# Side-chain swaps in a minibinder against a grass BACK domain protein

The target was a BPM/SPOP BACK domain-containing protein from the grass family, Poaceae, and the sequence used may represent a single domain. Its site was a largely helical surface in the C-terminal half of the chain.

Target sequence: MDQHEESAMAQHRLVAADRYALERLKLICEEELCNCIDTSSVATILALAEQHHCHELKAACLVFLSSPNNLDAAIESEGFEFLTKSCPGVIKDLLKSQVAPSILGKRKSGA

Starting minibinder, 75 residues: SEEEARRLIAQYSPRAEEILSVAKRMVILRKVFKAVGGEGVEGNIDLATELIVEYSGHELTADQTKRAFRILMNN

Predicted starting complex, target first:
């Protein structure tokens, strides 16, 4: 199963888990989606994280997008149009994340 | 050019490389400012400007920051 199909399946499971209040399954799906974050999937995953109140998943997406190469590729992805239409406030979150990535989530020791 | 923007920022802040890096990422996001229905292009530019002014510790003014944006967007 390619990475795109794996991500789509995890996304469907997240939506179902949230709809039916299956908290343990929802946490498992969030973890799966964190592992699926890449330039083609991050916009769709971020949209779902915002819509379903997945705070750690949202933070992971924003950290990923704090890299210029990742950001440049992600805004050209098919999922980015979905993100901006479904989550119009997310651009503000994206702008904020560019100045303070450590505030929004995990940060590895650098330099 | 990027060098011109760097020199402008350096006139006001010893953190010119850090501020320039943030500004360049904001310019990347400019490509999609018109795609959102809320703030619109001008509102998103204003927000990006305010974030950089705050990030600089208010060493840059909004006008100086917008000038740096124009330089980066035009090369």
């Amino acid at each position: 199963m390619d990475q795109h199909e794996e991500s789509a399946m995890a996304q469907h499971r997240l939506v179902a888990a949230d709809r039916y209040a299956l908290e343990r399954l929802k946490l498992i799906c969030e973890e799966e989606l964190c592992n699926c974050i890449d330039t083609s999937s991050v916009a769709t995953i971020l949209a779902l994280a915002e819509q379903h109140h997945c705070h750690e998943l949202k933070a992971a997406c924003l950290v990923f997008l704090s890299s210029p190469n990742n950001l440049d590729a992600a805004i050209e992805s098919e999922g980015f149009e979905f993100l901006t239409k479904s989550c119009p406030g997310v651009i503000k979150d994206l702008l904020k994340s560019q100045v303070a990535p450590s505030i929004l989530g995990k940060r590895k020791s650098g330099a | 050019s990027e060098e011109e923007a760097r020199r402008l920022i350096a006139q006001y802040s010893p953190r010119a490389e850090e501020i320039l890096s943030v500004a360049k990422r904001m310019v990347i996001l400019r490509k999609v400012f018109k795609a959102v229905g809320g703030e619109g292009v001008e509102g998103n530019i204003d927000l990006a400007t305010e974030l950089i002014v705050e990030y600089s510790g208010h060493e840059l003014t909004a006008d100086q920051t917008k000038r740096a944006f124009r330089i980066l967007m035009n090369n």

At the start, binder helix 2 lay across target residues from Pro68 to Val99, including the nonpolar Leu71, Ile75, Phe80, Ile91, Leu94 and Leu95. Binder helix 3 met the target's Lys92, Leu95, Lys96 and Val99. Each design made one swap in the incumbent, the best design so far, and was compared with it. All structures and outcomes here were computed, and none was checked by experiment.

## Binder positions facing target Leu95 and Val99

Phe33Arg, in binder helix 2, gave a large predicted loss. The phenylalanine had rested against target Ile91 and Leu95, whereas the arginine design could not be placed reliably. Burying a charge among those nonpolar side chains was probably costly.

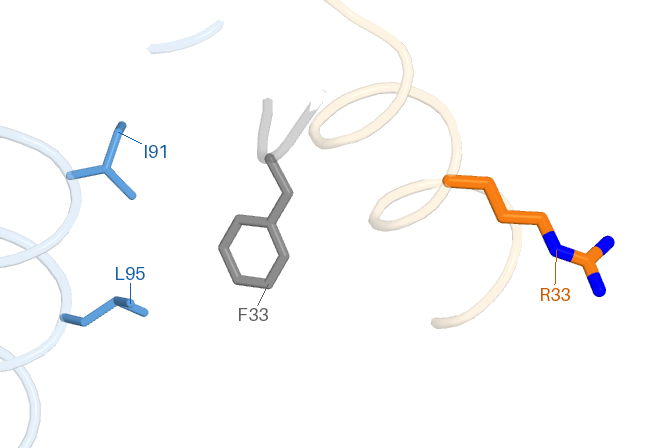
Phe33Arg laid onto the earlier pose near target Ile91 and Leu95, with the old side chain gray, the new one orange and target residues blue. These views use one predicted model apiece and draw its polar contacts as dashes; a bond that most other predictions lack is treated as absent in the text.

Leu29Pro scored far below the incumbent. The leucine had contacted target Leu71, Leu94 and Leu95, and no dependable complex emerged with proline. Proline has less reach and lacks a backbone amide hydrogen, so it may have disturbed both the packing and helix 2 itself.

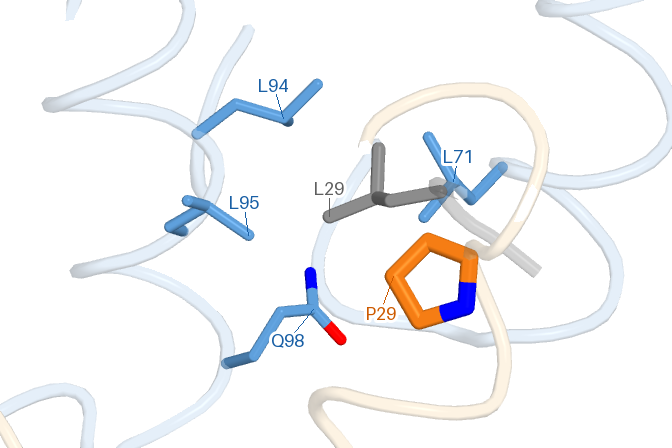
Leu29Pro with target Leu71, Leu94, Leu95 and Gln98.

With Val22Glu, predicted affinity decreased sharply. The valine had made a nonpolar contact with target Val99, while the glutamate left the binder's placement uncertain. A carboxylate there would presumably shed water without adequate compensation.

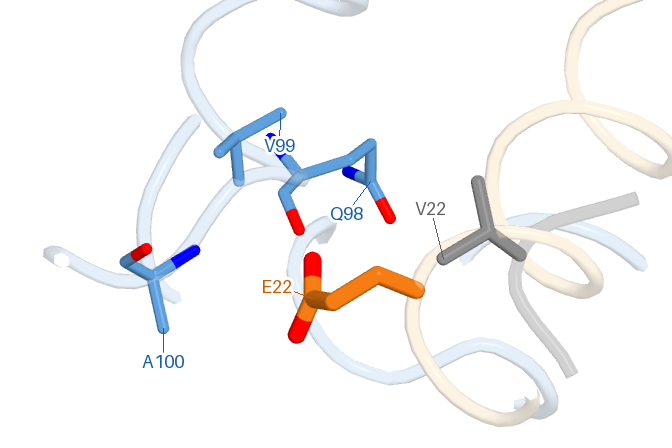
Val22Glu beside target Gln98, Val99 and Ala100.

Leu51Phe, in binder helix 3, was predicted to be very harmful. The leucine had fitted against target Leu95, Lys96 and Val99, and the new design found no convincing arrangement. As both side chains are hydrophobic, the ring's bulk or shape was the likelier problem.

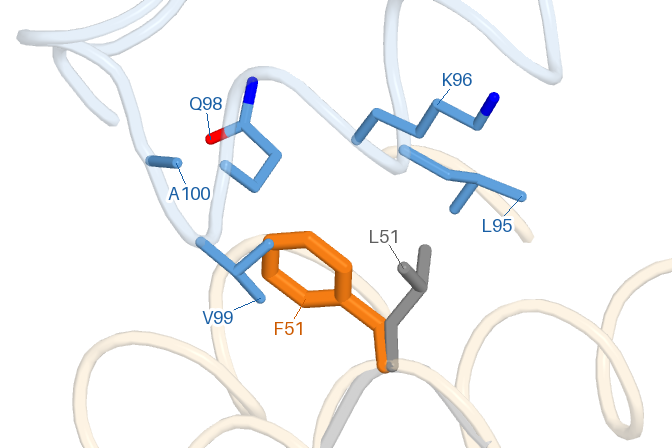
Leu51Phe laid onto the earlier pose, near target Leu95, Lys96 and Val99.

Ala48Asp brought a large predicted loss. The alanine had only grazed target Leu95, yet aspartate left the complex poorly defined, perhaps because a charge could not stay hydrated so near that leucine. The starting design remained the incumbent.

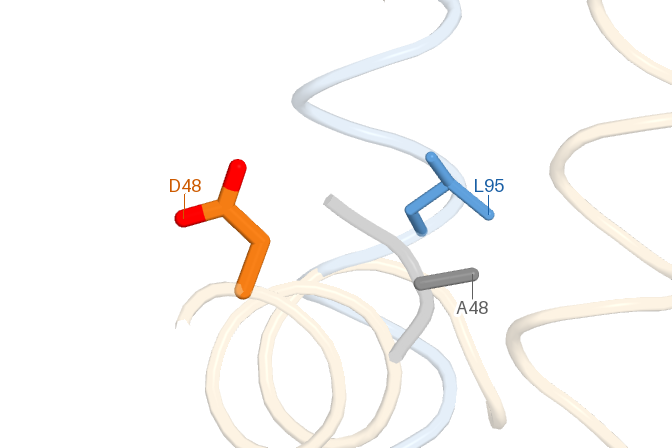
Ala48Asp laid onto the earlier pose beside target Leu95.

## The acidic edge and the adjoining nonpolar patch

Ile28Arg produced a predicted gain and was carried forward. The isoleucine had touched target Pro68, Leu71 and Asp72; arginine kept the Pro68 contact and formed a salt bridge with Asp72. Binder Lys31 exchanged its bridge to Asp72 for one to target Glu76, while binder Arg25 lost a hydrogen bond to target Gln98. Pairing both acidic residues plausibly outweighed the lost contacts.

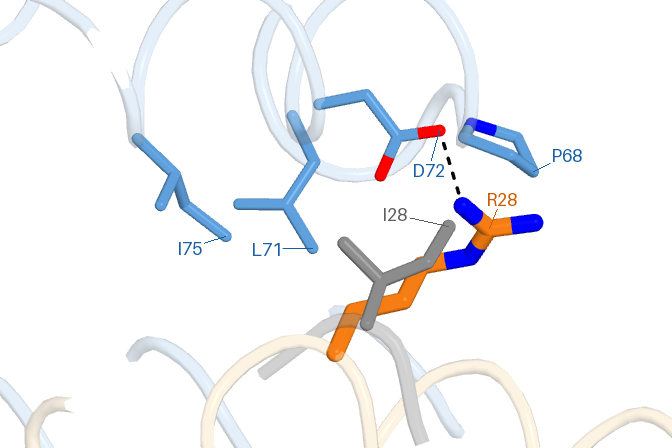
Ile28Arg with target Pro68, Leu71, Asp72 and Ile75.

Phe33Leu scored below the new incumbent. In that model the phenylalanine lay against target Leu95, whereas leucine met target Thr84 and Ile91, and binder Lys31 lost its contacts with target Ile75 and Glu76. A smaller nonpolar side chain seemed only a partial substitute for the ring.

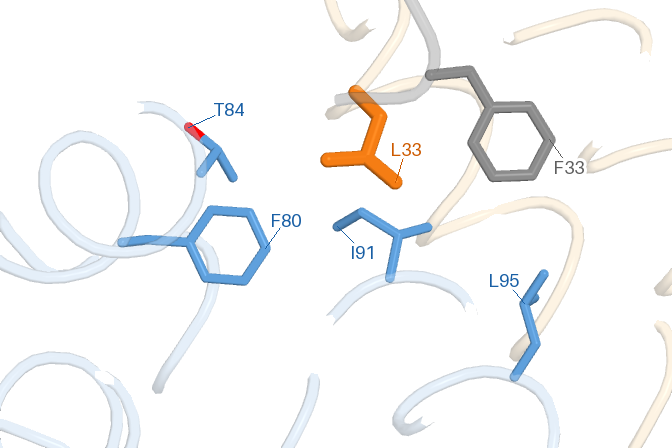
Phe33Leu among target Phe80, Thr84, Ile91 and Leu95.

Arg28Tyr was predicted to be harmless, scoring about level with the incumbent, so arginine stayed. The binder shifted, trading arginine's contact with target Pro68 and bridge to Asp72 for tyrosine's contact with Ile75 and hydrogen bond to Glu76. This suggested that a long side chain with a polar tip could serve the acidic edge without being charged.

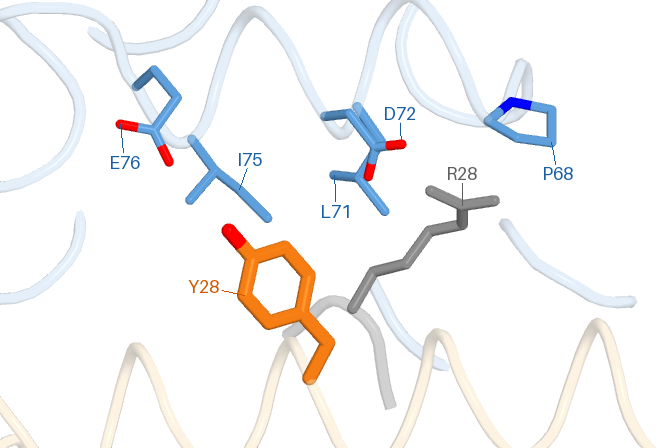
Arg28Tyr with target Pro68, Asp72, Ile75 and Glu76.

Predicted affinity decreased steeply with Lys31Ile. The lysine had lain along target Ile75 and paired with Glu76, and the isoleucine design had no trustworthy placement. Isoleucine offers nonpolar surface but no charge, so the missing salt bridge probably contributed.

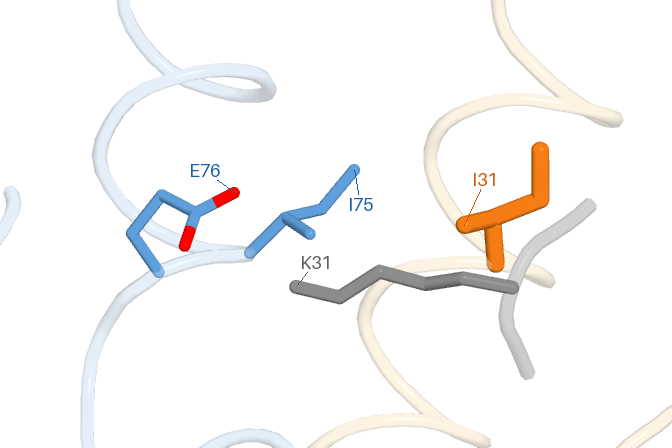
Lys31Ile laid onto the earlier pose near target Ile75 and Glu76.

## The central face of binder helix 2

Leu29Ser caused a large predicted loss. Without the leucine against target Leu71, Leu94 and Leu95, the complex could not be modelled with confidence. Because serine lacks proline's backbone constraint, lost hydrophobic packing was a plausible cause common to both swaps.

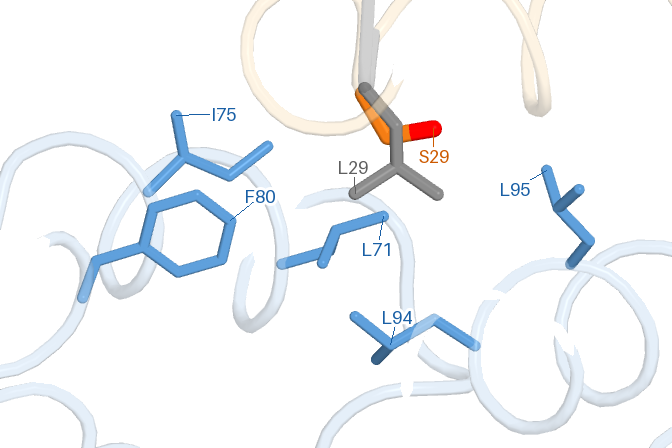
Leu29Ser among target Leu71, Ile75, Phe80, Leu94 and Leu95.

Met26Leu was predicted to be harmful. Methionine had contacted target Leu95, and leucine reached Gln98 and Val99 as well, although binder Lys31 drew away from target Ile75 and binder Ala48 from Leu95. The contacts did not clearly explain the result; methionine's flexible, unbranched chain may have fitted more easily.

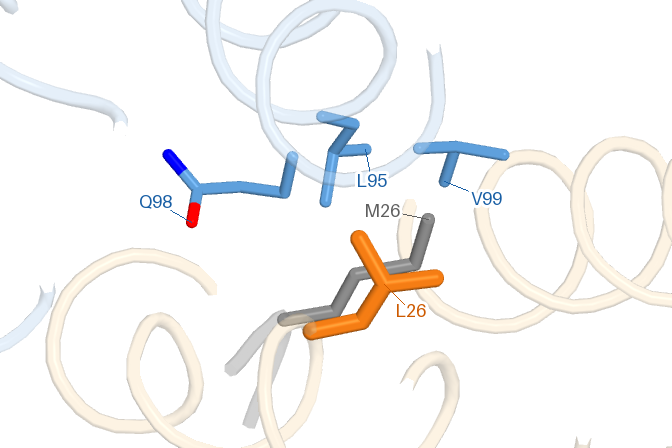
Met26Leu beside target Leu95, Gln98 and Val99.

Val32Leu scored above the incumbent and replaced it. Valine had met target Phe80 and Ile91, whereas leucine met Ile75 and Phe80. Binder Arg28 added a contact with target Ile75 and a salt bridge to Glu76, while binder Val22 parted from target Val99. Leucine's longer reach and greater helix propensity may have seated helix 2 more favorably.

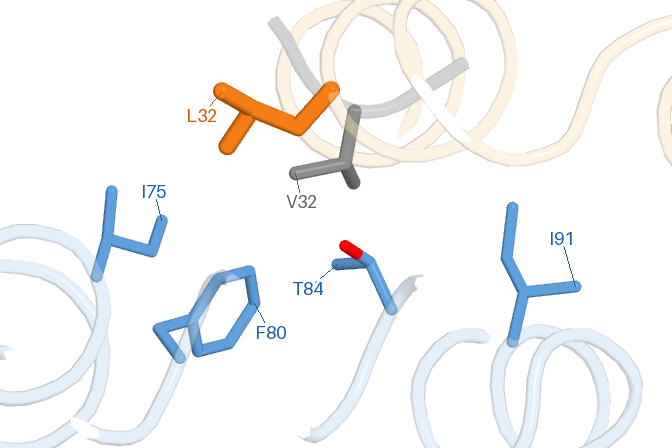
Val32Leu with target Ile75, Phe80, Thr84 and Ile91.

Phe33His led to a large decrease in predicted affinity. By this stage the phenylalanine sat in a pocket formed by target Phe80, Thr84, Pro88, Val90, Ile91 and Leu94. Histidine yielded no reliable complex, suggesting that a smaller, polar ring was ill suited to this mostly hydrophobic pocket.

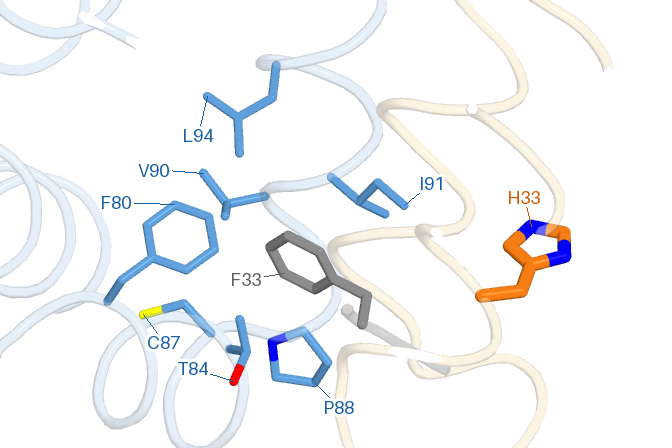
Phe33His laid onto the earlier pose among target Phe80, Thr84, Pro88, Val90, Ile91 and Leu94.

Val36Asn scored far below the incumbent. Valine had rested on target Thr84, but asparagine only skimmed Pro88 and Ile91. The binder shifted, and its Phe33 lost contact with target Phe80 and Pro88. The valine may therefore have helped to keep the neighboring ring in its pocket.

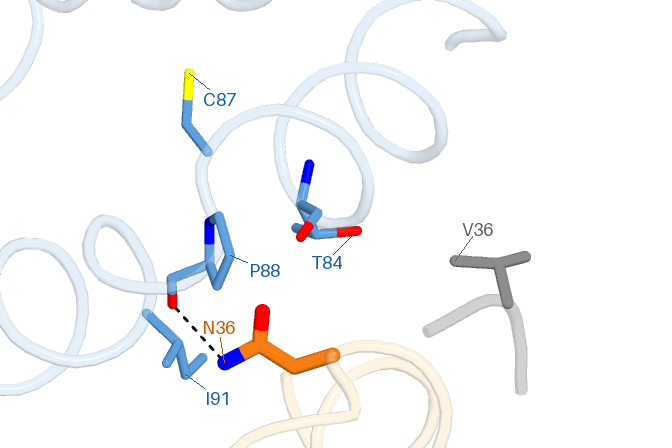
Val36Asn, with the old binder laid onto the new pose, near target Thr84, Cys87, Pro88 and Ile91.

Met26Ala was predicted to be strongly harmful. Alanine scarcely reached target Leu95, against which methionine had packed. Together with the milder loss for leucine, this implied that the position needed nonpolar length as well as a suitable shape.

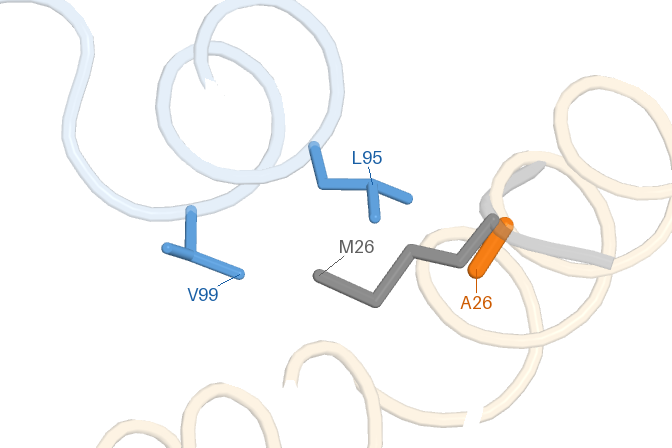
Met26Ala beside target Leu95 and Val99.

Predicted affinity increased with Arg30Ile, and this design became the incumbent. Arginine had only brushed target Ile91, whereas isoleucine settled against Leu95, with no contact changes elsewhere. The gain likely came from replacing a little-used charged side chain with a hydrophobic one beside the nonpolar patch.

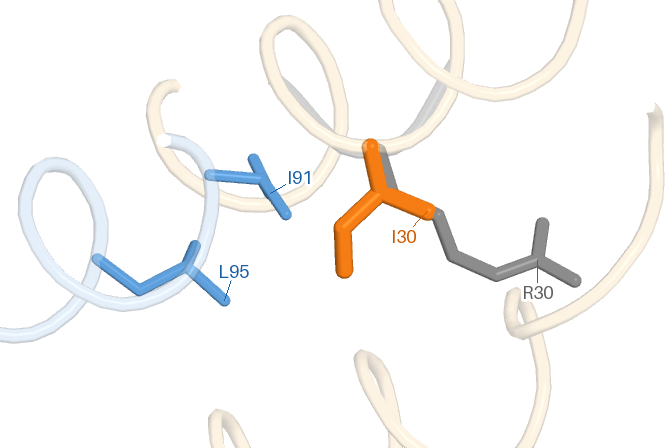
Arg30Ile with target Ile91 and Leu95.

Leu29Arg resulted in a large predicted loss. In the incumbent, leucine contacted target Leu71, Ile75 and Leu94, of which arginine retained only Leu71. Binder Arg28 also separated from target Ile75, and binder Leu32 from target Phe80. A long, charged side chain apparently unsettled the surrounding packing.

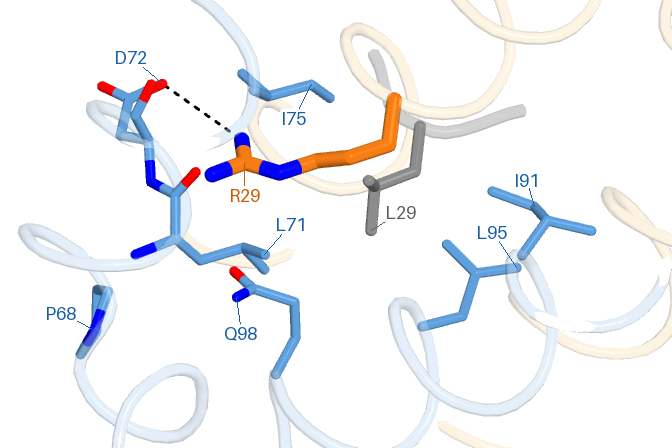
Leu29Arg among target Leu71, Asp72, Ile75, Ile91, Leu95 and Gln98.

Leu29Asn scored far below the incumbent. Leucine's packing with target Leu71, Ile75 and Leu94 gave way to glancing contacts with Leu71, Ile75, Ile91, Leu95 and Gln98. Asparagine branches much as leucine does, so the result pointed to a need for nonpolar bulk.

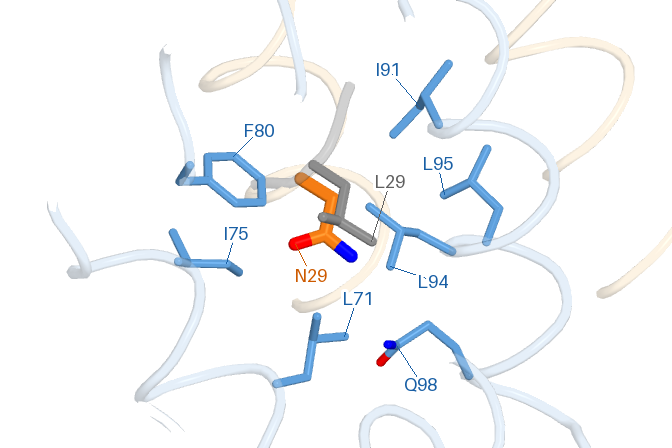
Leu29Asn among target Leu71, Ile75, Ile91, Leu94, Leu95 and Gln98.

## The interface as a whole

The best design carried Ile28Arg/Arg30Ile/Val32Leu. It scored far above the start, and its interface was modelled with confidence.

Final sequence: SEEEARRLIAQYSPRAEEILSVAKRMVRLIKLFKAVGGEGVEGNIDLATELIVEYSGHELTADQTKRAFRILMNN

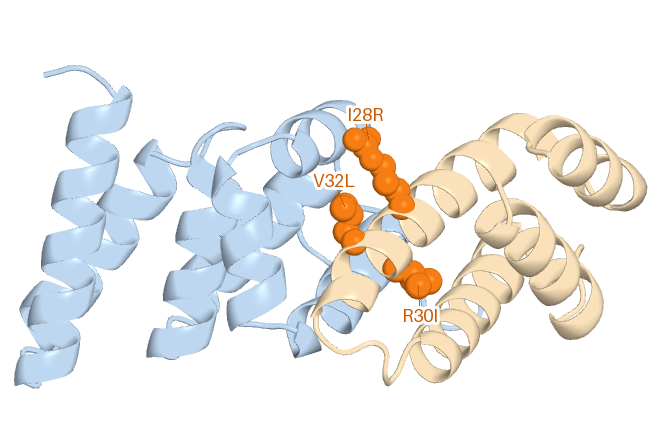
The final complex, with the target pale blue, the binder pale orange and the side chains that differ from the start as orange spheres.

The predictions favored a hydrophobic helical face centered on binder Leu29, against target Leu71, Ile75 and Leu94, and binder Phe33, in the pocket around target Phe80 and Ile91. Around these, they preferred methionine at binder position 26 and isoleucine at 30 against target Leu95, leucine at 32 against target Ile75 and Phe80, and valine at 36 near target Thr84. The target's acidic Asp72 and Glu76 were best matched by arginine or tyrosine at binder position 28, with lysine retained at 31.

The models disfavored proline at binder position 29, a shortened side chain at 26, leucine in place of the ring at 33, and phenylalanine in place of leucine at 51. Every polar or charged replacement tried at binder positions 22, 29, 33, 36 and 48 gave a large predicted loss. Overall, the predictions favored closely fitted nonpolar side chains across the center of the site, with long, polar-tipped ones at its acidic edge.